A surface crowded with carboxylates is hard to recognize: each acidic group that a binder covers gives up water and needs a hydrogen-bond donor or a positive charge in return. The acyl carrier protein of Picosynechococcus sp. posed this problem, with aspartates and glutamates lying among exposed hydrophobic side chains.

Target sequence: MNQEIFDKIKNIIVDQLDVDADSVSPESNFISDLDADSLDTVELVMAFEEEFDIDIPDDVAEKITTVGEAVNIIAEKTGAN

Starting antibody Fv: VH: QVQLQESGPGLVKPSETLSLTCTVSGFSFKIRPVHWVRQAPGKGLEWLGVISILGLTVYNTPFTSRLTISVDTSKNQFSLKLSSVTAADTAVYYCARLVSQDGGHWGQGTLVTVSS VL: EIVLTQSPDFQSVTPKEKVTITCRASQSVSSNLHWYQQKPDQSPKLLIKHASKSVSGIPSRFSGSGSGTDFTLTINSLEAEDAATYYCQQSFQFPETFGQGTKLEIK

A model of the two together, with the target as the first chain:
């Protein structure tokens, strides 16, 4: 897992969901652990796309459930594996 | 602490438009989606809709033709408009952040009475 | 839309007793089910989130269980201030919905 990508998206998650930084780990589920609703998840994906200058298609975005999954998709899209 | 507060006129005539404002404030303030819920006197809770800070909205099906929810992020304000009201729209109206890590946050509610 | 059916509609209860309230969903809501308490002339208050997760500031006598379609709120030693109406709410899909409510009264 790419630590630089994780650190960047963790900052976005903490800011947008108003959660404690200590509650964000690669295993964290956006909905059940971080209390995101479906509008939060749409807006988080948009923030990730802007931060990393990438496109995350809707069918890929729907499958993201954990923070680590988001890191892996961003790493793949940016070539930072 | 996040705080939400509803405001608007308490009396609206039938066939007119009900207009409410929800102001969100608090320490470490970040706007997350705001839900609107109402409760007719002596009845249960009815979900009306939700809006994100980007203006993305979802309305409960019976209200799609009459309900408009909007946000002004520069004022930390959410608005609800319900057109063509009848006595059936008499209720306490709440704005709320239903679930968050520090709990749910509901406004105190504002009673709107639809009467001639 | 997902219909949430609570049971019972009302119950007279004695302090210090264990009280259970159920919520049945018309289709699976996974664990996206939350419980609220509402006292007369007050706003609802979140008691339990995500079926069984605790909420800060809520007494430990309140607990929740279940997943899928069958959920239970438990009050493990009822106190007089727990007289209220209780609602379940699902956030699994739009439109979000509430159960019809369960009113608890003190004998």
């Amino acid at each position: 897992m790419n630590q630089e990508i994780f650190d960047k998206i963790k900052n976005i998650i903490v800011d947008q969901l108003d959660v404690d930084a200590d509650s964000v780990s690669p295993e964290s589920n956006f909905i059940s652990d971080l209390d995101a609703d479906s509008l939060d998840t749409v807006e988080l994906v948009m923030a990730f796309e802007e931060e990393f200058d990438i496109d995350i298609p809707d069918d890929v975005a729907e499958k993201i459930t954990t923070v680590g999954e988001a890191v892996n998709i961003i790493a793949e899209k940016t070539g930072a594996n | 602490q996040v705080q939400l507060q509803e405001s608007g006129p308490g009396l609206v005539k039938p066939s007119e438009t009900l207009s409410l404002t929800c102001t969100v404030s608090g320490f470490s303030f970040k706007i997350r989606p705001v839900h609107w819920v109402r409760q007719a006197p002596g009845k249960g809770l009815e979900w009306l809709g939700v809006i994100s800070i980007l203006g993305l909205t979802v309305y409960n099906t019976p209200f799609t033709s009459r309900l408009t929810i909007s946000v002004d992020t520069s004022k930390n304000q959410f608005s609800l408009k319900l057109s063509s009201v009848t006595a059936a729209d008499t209720a306490v109206y709440y704005c709320a952040r239903l679930v968050s890590q520090d709990g749910g946050h509901w406004g105190q509610g504002t009673l709107v009475t639809v009467s001639s | 839309e997902i219909v949430l059916t609570q049971s019972p509609d009302f119950q007279s209860v004695t302090p210090k007793e264990k009280v259970t309230i159920t919520c049945r969903a018309s289709q699976s809501v996974s664990s996206n089910l939350h419980w609220y308490q509402q006292k007369p002339d007050q706003s609802p208050k979140l008691l339990i989130k995500h079926a069984s997760k605790s909420v800060s500031g809520i007494p430990s006598r309140f607990s929740g269980s279940g997943s899928g379609t069958d959920f239970t709120l438990t009050i493990n030693s009822l106190e007089a201030e727990d007289a209220a109406t209780y609602y379940c709410q699902q956030s699994f899909q739009f439109p979000e919905t509430f159960g019809q409510g369960t009113k608890l009264e003190i004998k």

All structures and changes in binding described here came from computation, not measurement. Numbering is sequential along each chain; antibody residues are marked VH or VL, and unmarked residues belong to the target. Each design was made from and compared with the best so far, called the reference.

## Design 1: VH Q101->R

For VH Q101->R, the predicted effect on binding was unfavorable. In CDR-H3, the glutamine had rested against V19 and hydrogen-bonded to S23 and the backbones of D20 and D33, while its own backbone bonded to D35. The arginine variant could not be placed reliably. A positive charge apparently did not make up for the neutral amide.

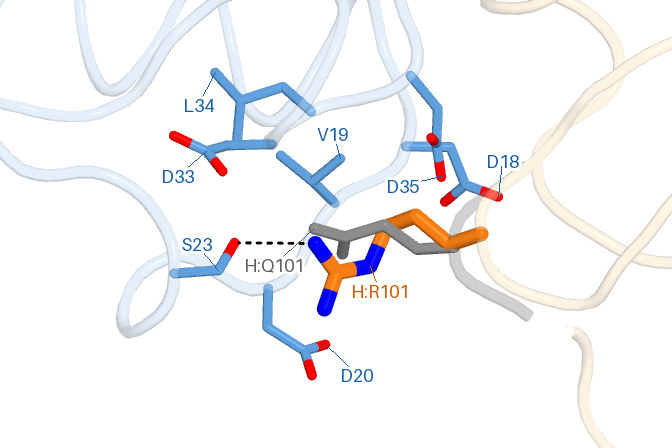
VH Q101->R near V19, D20, S23 and D35, with the old side chain gray, the new one orange and target residues blue. Dashes in these pictures mark polar contacts in a single prediction; some don't hold up in repeat predictions, and the text doesn't count them.

## Design 2: VH Q101->K

Modelling placed VH Q101->K below the reference. Lysine gave no dependable binding geometry either. An amide can both donate and accept hydrogen bonds, whereas lysine's ammonium group only donates, and from a longer chain, which may have suited this polar niche poorly.

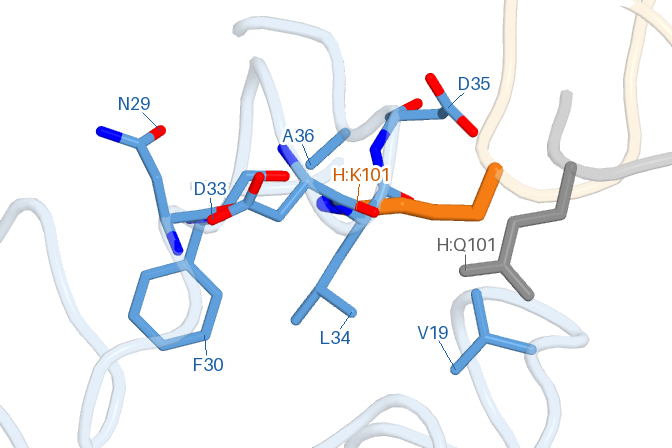
VH Q101->K laid onto the earlier design's pose, near V19, D33 and D35.

## Design 3: VH L54->R

The variant VH L54->R brought a predicted gain in affinity and became the reference. The CDR-H2 leucine had lain against the helical residues E43 and M46, with a hydrogen bond from its backbone to E43. Arginine kept the packing and made a salt bridge to E43 in place of that bond. Its aliphatic stem and charged tip probably suited a patch where methionine adjoined glutamate.

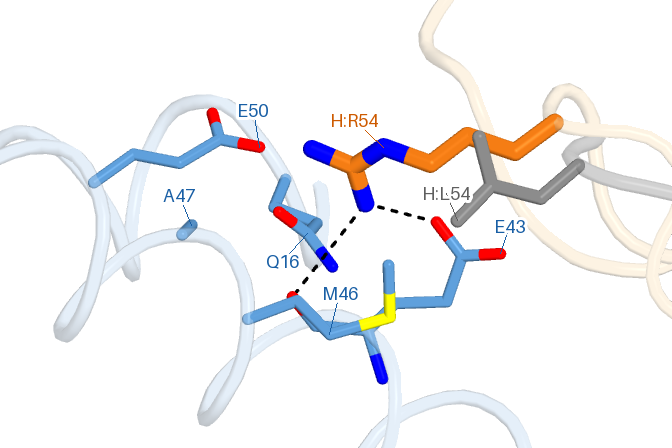
VH L54->R beside E43, M46 and E50.

## Design 4: VL F92->Y

For VL F92->Y, the computed verdict was neutral. Neither ring at this CDR-L3 position made lasting contact with the target, so the added hydroxyl had no evident partner. Phenylalanine stayed.

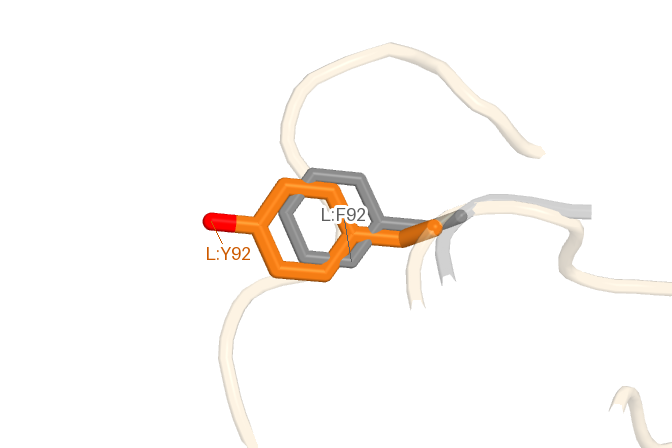
VL F92->Y, with no target residue near enough to draw.

## Design 5: VH Q101->V

VH Q101->V fell below the reference in predicted binding. The model offered no trustworthy arrangement of the complex. Valine's short, nonpolar side chain presumably could not replace the glutamine's hydrogen bonds to S23 and the D20 backbone.

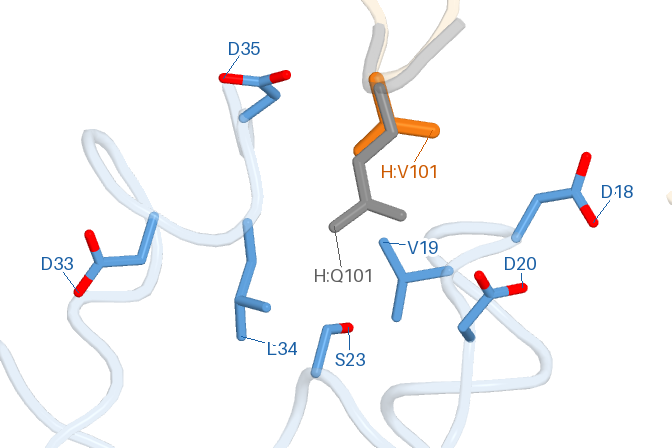
VH Q101->V near V19, D20 and S23.

## Design 6: VH R32->K

The variant VH R32->K left predicted affinity about the same and was not kept. The CDR-H1 arginine had touched L17, bonded to the D35 backbone and formed a salt bridge with D40. Lysine instead bonded to the backbones of D15 and Q16 in a shifted pose.

Elsewhere, VH L56 met V42, VH Q101 moved from V19 to D18, and VL N32 bonded to the A36 backbone, while VH P33 left D40 and VH V99 left D35. The gains and losses appeared to cancel.

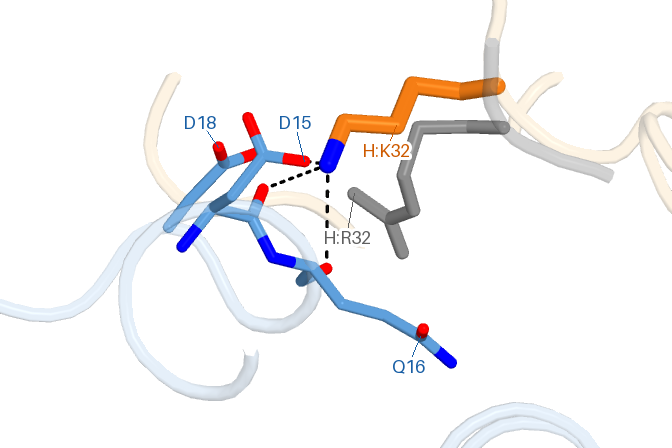
VH R32->K near D15, Q16 and D18, with the old binder laid onto the new pose.

## Design 7: VL K53->L

The prediction for VL K53->L was unfavorable. This CDR-L2 lysine had paired with the D33 carboxylate and hydrogen-bonded to the S32 backbone. The variant's placement was uncertain, but a leucine side chain can do neither, which likely explained the loss.

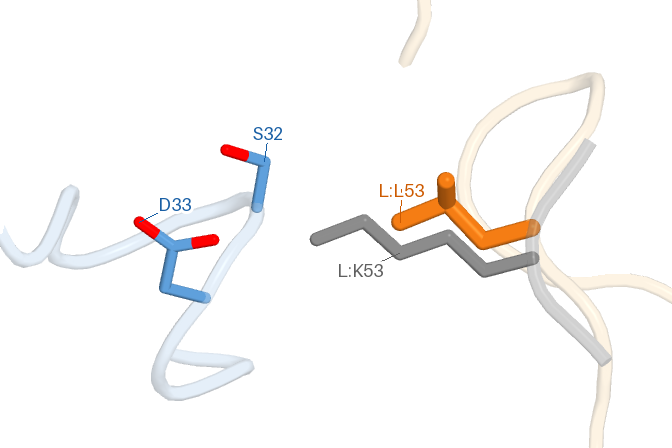
VL K53->L beside S32 and D33.

## Design 8: VH L56->G

Computation put VH L56->G far below the reference. The CDR-H2 leucine had only grazed L39, V42 and E43, and the variant had no well-defined pose. Such light contacts did not explain so large a drop; glycine may have loosened the loop.

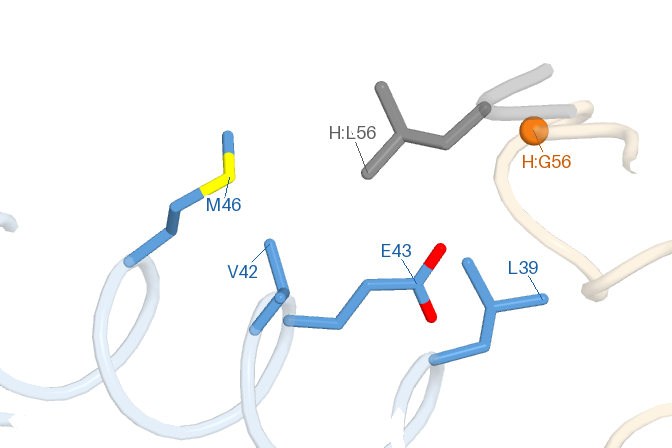
VH L56->G near L39, V42, E43 and M46.

## Design 9: VH S100->G

The variant VH S100->G showed a predicted loss of affinity. Serine had made only marginal contact with D35, and the new complex could not be modelled with confidence. One possibility was that added flexibility in CDR-H3 unsettled the neighboring VH Q101.

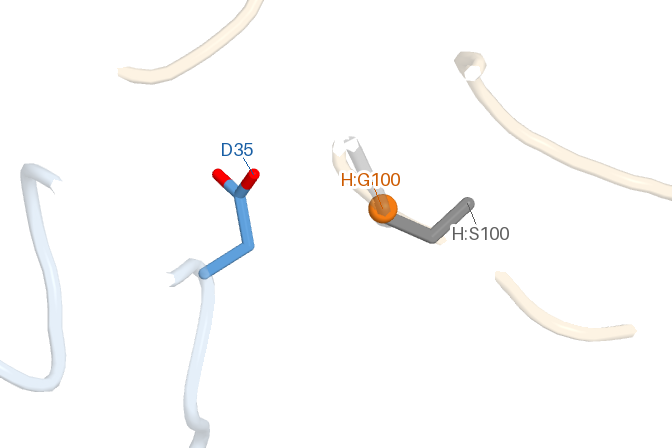
VH S100->G beside D35.

## Design 10: VH S28->W

For VH S28->W, the expected effect on binding was neutral. The CDR-H1 serine had just brushed D18, and tryptophan found no steady partner. This peripheral position seemed to tolerate bulk without using it, and serine stayed.

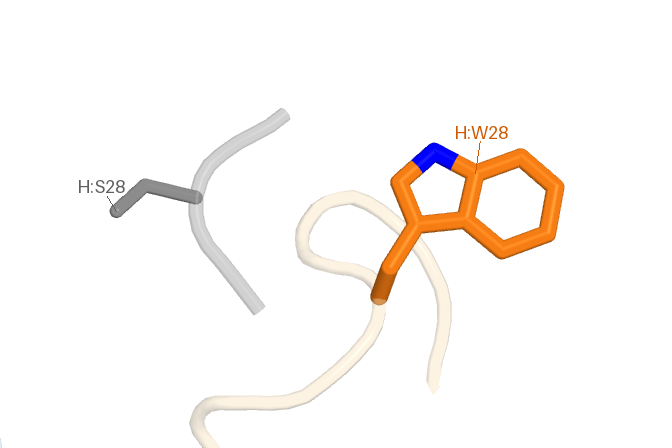
VH S28->W, with the old binder laid onto the new pose and no target residue near enough to draw.

## Design 11: VH S52->Y

VH S52->Y ranked far below the reference in modelled binding. The small CDR-H2 serine had fitted against L39 and E43 and hydrogen-bonded to the latter. No reliable pose emerged with tyrosine. Its ring probably crowded the helix and carried the hydroxyl too far out to preserve the bond.

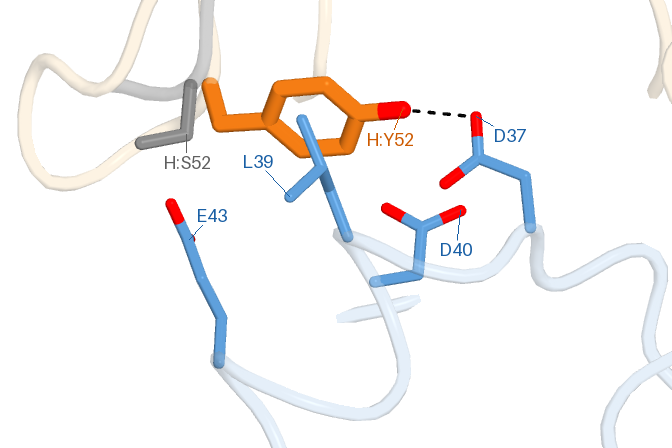
VH S52->Y near L39, D40 and E43.

## Design 12: VH R54->Y

The variant VH R54->Y gave near parity in predicted affinity. Tyrosine gave up arginine's salt bridge to E43 and lay against M46 and A47 as the pose shifted. VH P33 and the VH I53 backbone engaged E43, and VH L56 reached M46, but VH R32 lost L17, D35 and D40. The new contacts along the helix may have offset the lost charge pairs. Arginine was retained.

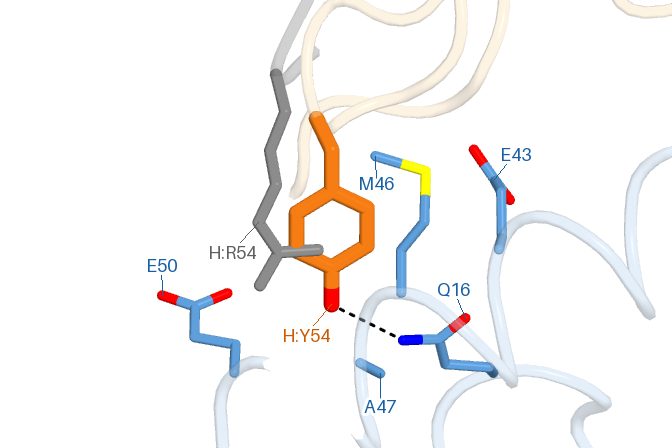
VH R54->Y near E43, M46 and A47, with the old binder laid onto the new pose.

## Design 13: VH V99->R

The modelled verdict on VH V99->R was neutral. Valine had rested on D35, whereas arginine formed a salt bridge with D37. Further along CDR-H3, however, VH Q101 lost its hydrogen bonds to D20, S23 and D35. The new charge pair apparently came at the cost of that network, and valine stayed.

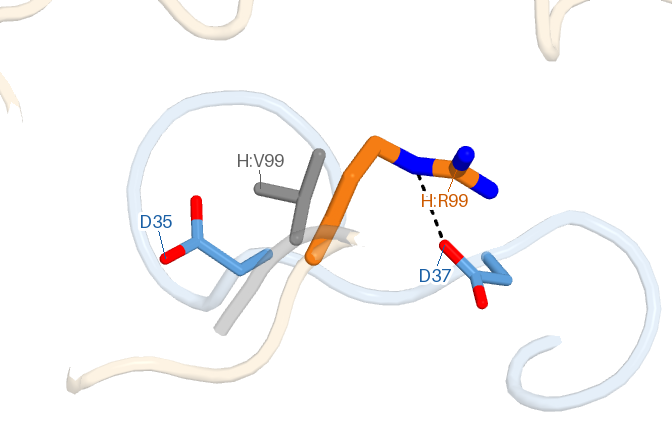
VH V99->R beside D35 and D37.

## Design 14: VH Q101->L

Prediction placed VH Q101->L far below the reference, with the binding geometry unresolved. Leucine approaches glutamine in size, but its side chain cannot bond to S23 or the D20 backbone. Together with the arginine, lysine and valine results, this suggested that the site favored the amide's particular reach and polarity.

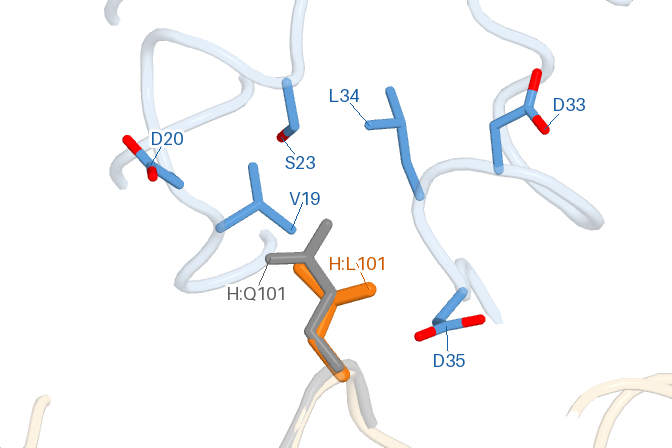
VH Q101->L near V19, D20, S23 and D35.

## Design 15: VH P33->V

The variant VH P33->V gained predicted affinity and became the reference. Proline had contacted D40, while valine settled against the hydrophobic L39. The adjacent VH R32 left L17 and the D35 backbone for a salt bridge with D15 and contact with Q16. VH K30 lost its contact with D15, and VH R97 bonded to the D35 backbone. The benefit could have come from nonpolar packing, from freeing CDR-H1 of proline's constraint, or from both.

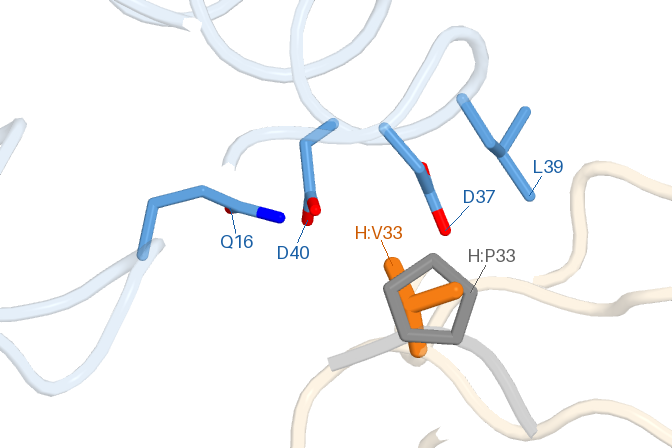
VH P33->V near D37, L39 and D40.

## Design 16: VL F94->Y

For VL F94->Y, the computed verdict was favorable, and the substitution was carried forward. The CDR-L3 ring still lay against S38, but tyrosine added hydrogen bonds to D37 and the L39 backbone. Unlike the hydroxyl tried at VL position 92, this one had partners within reach, which probably accounted for the gain.

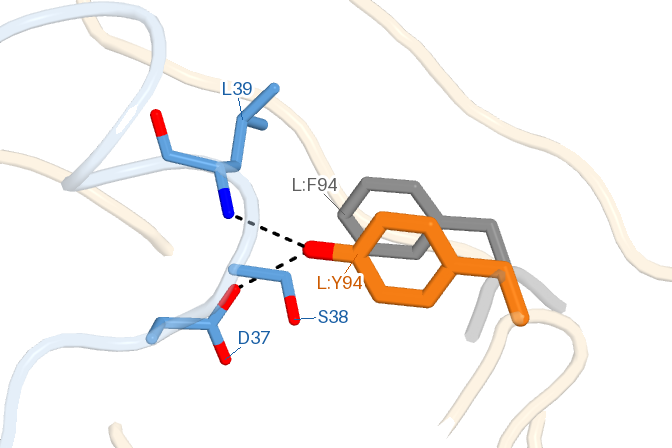
VL F94->Y beside D37, S38 and L39.

## Design 17: VL Y94->I

Modelling put VL Y94->I below the reference. Isoleucine kept the contact with S38 but lost the bonds to D37 and L39. Although VH R32 gained packing against D15, VH V33 lost contact with D37 and VH R54 with M46. As with phenylalanine, nonpolar contact alone seemed less effective than a ring bearing a hydroxyl.

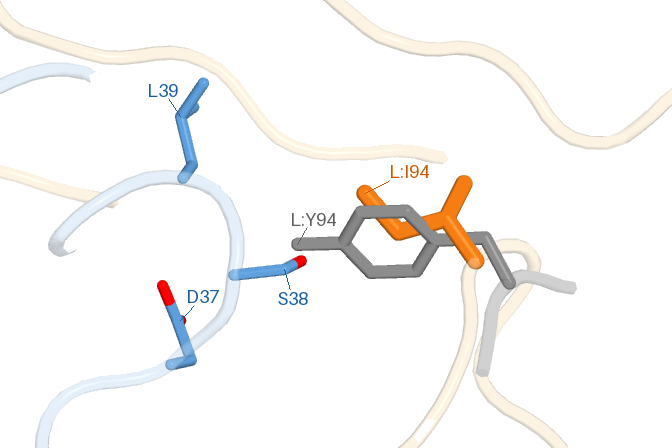
VL Y94->I beside D37, S38 and L39.

## The resulting complex

The best overall was design 16, which combined VH L54->R, VH P33->V and VL F94->Y. Its predicted binding was far better than that of the starting Fv, and its interface was modelled with moderate confidence.

Final sequence: VH: QVQLQESGPGLVKPSETLSLTCTVSGFSFKIRVVHWVRQAPGKGLEWLGVISIRGLTVYNTPFTSRLTISVDTSKNQFSLKLSSVTAADTAVYYCARLVSQDGGHWGQGTLVTVSS VL: EIVLTQSPDFQSVTPKEKVTITCRASQSVSSNLHWYQQKPDQSPKLLIKHASKSVSGIPSRFSGSGSGTDFTLTINSLEAEDAATYYCQQSFQYPETFGQGTKLEIK

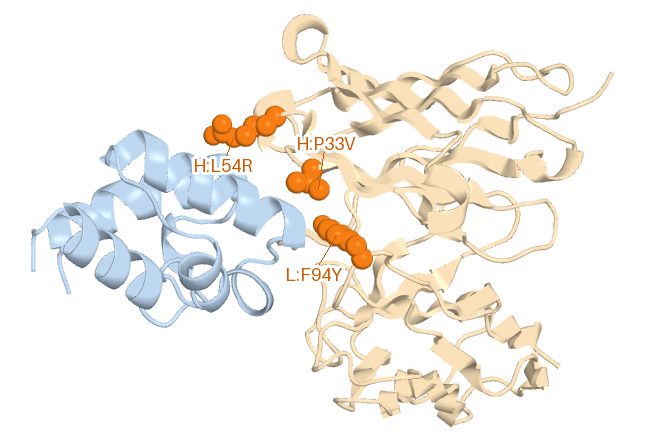
The whole final complex, with the target pale blue, the binder pale orange and side chains that differ from the start as orange spheres.

## What the predictions favored

On the helical face, the predictions favored packing joined to well-placed polar groups. VH V33, VH V50 and VH L56 gathered around L39, and the small VH S52 bonded to E43. VH R54 covered M46 and, in the final model, paired with E43 and E50, although tyrosine had served about equally there. VL Y94 supplied a ring for S38 and hydrogen bonds for D37 and the L39 backbone.

Across the rest of the site, the models favored a neutral amide at VH Q101 and a cation at VL K53, facing D33. VL K49 and VL H50 engaged D35, and VH R97 paired with D40, though these positions were never varied.

The predictions argued against bulk at VH position 52, glycine at VH positions 56 and 100, and hydrocarbon in place of the hydrogen-bonding side chains of VH Q101, VL K53 and VL Y94. Even on so acidic a target, added positive charge was predicted to help only where it found a carboxylate while preserving the surrounding fit.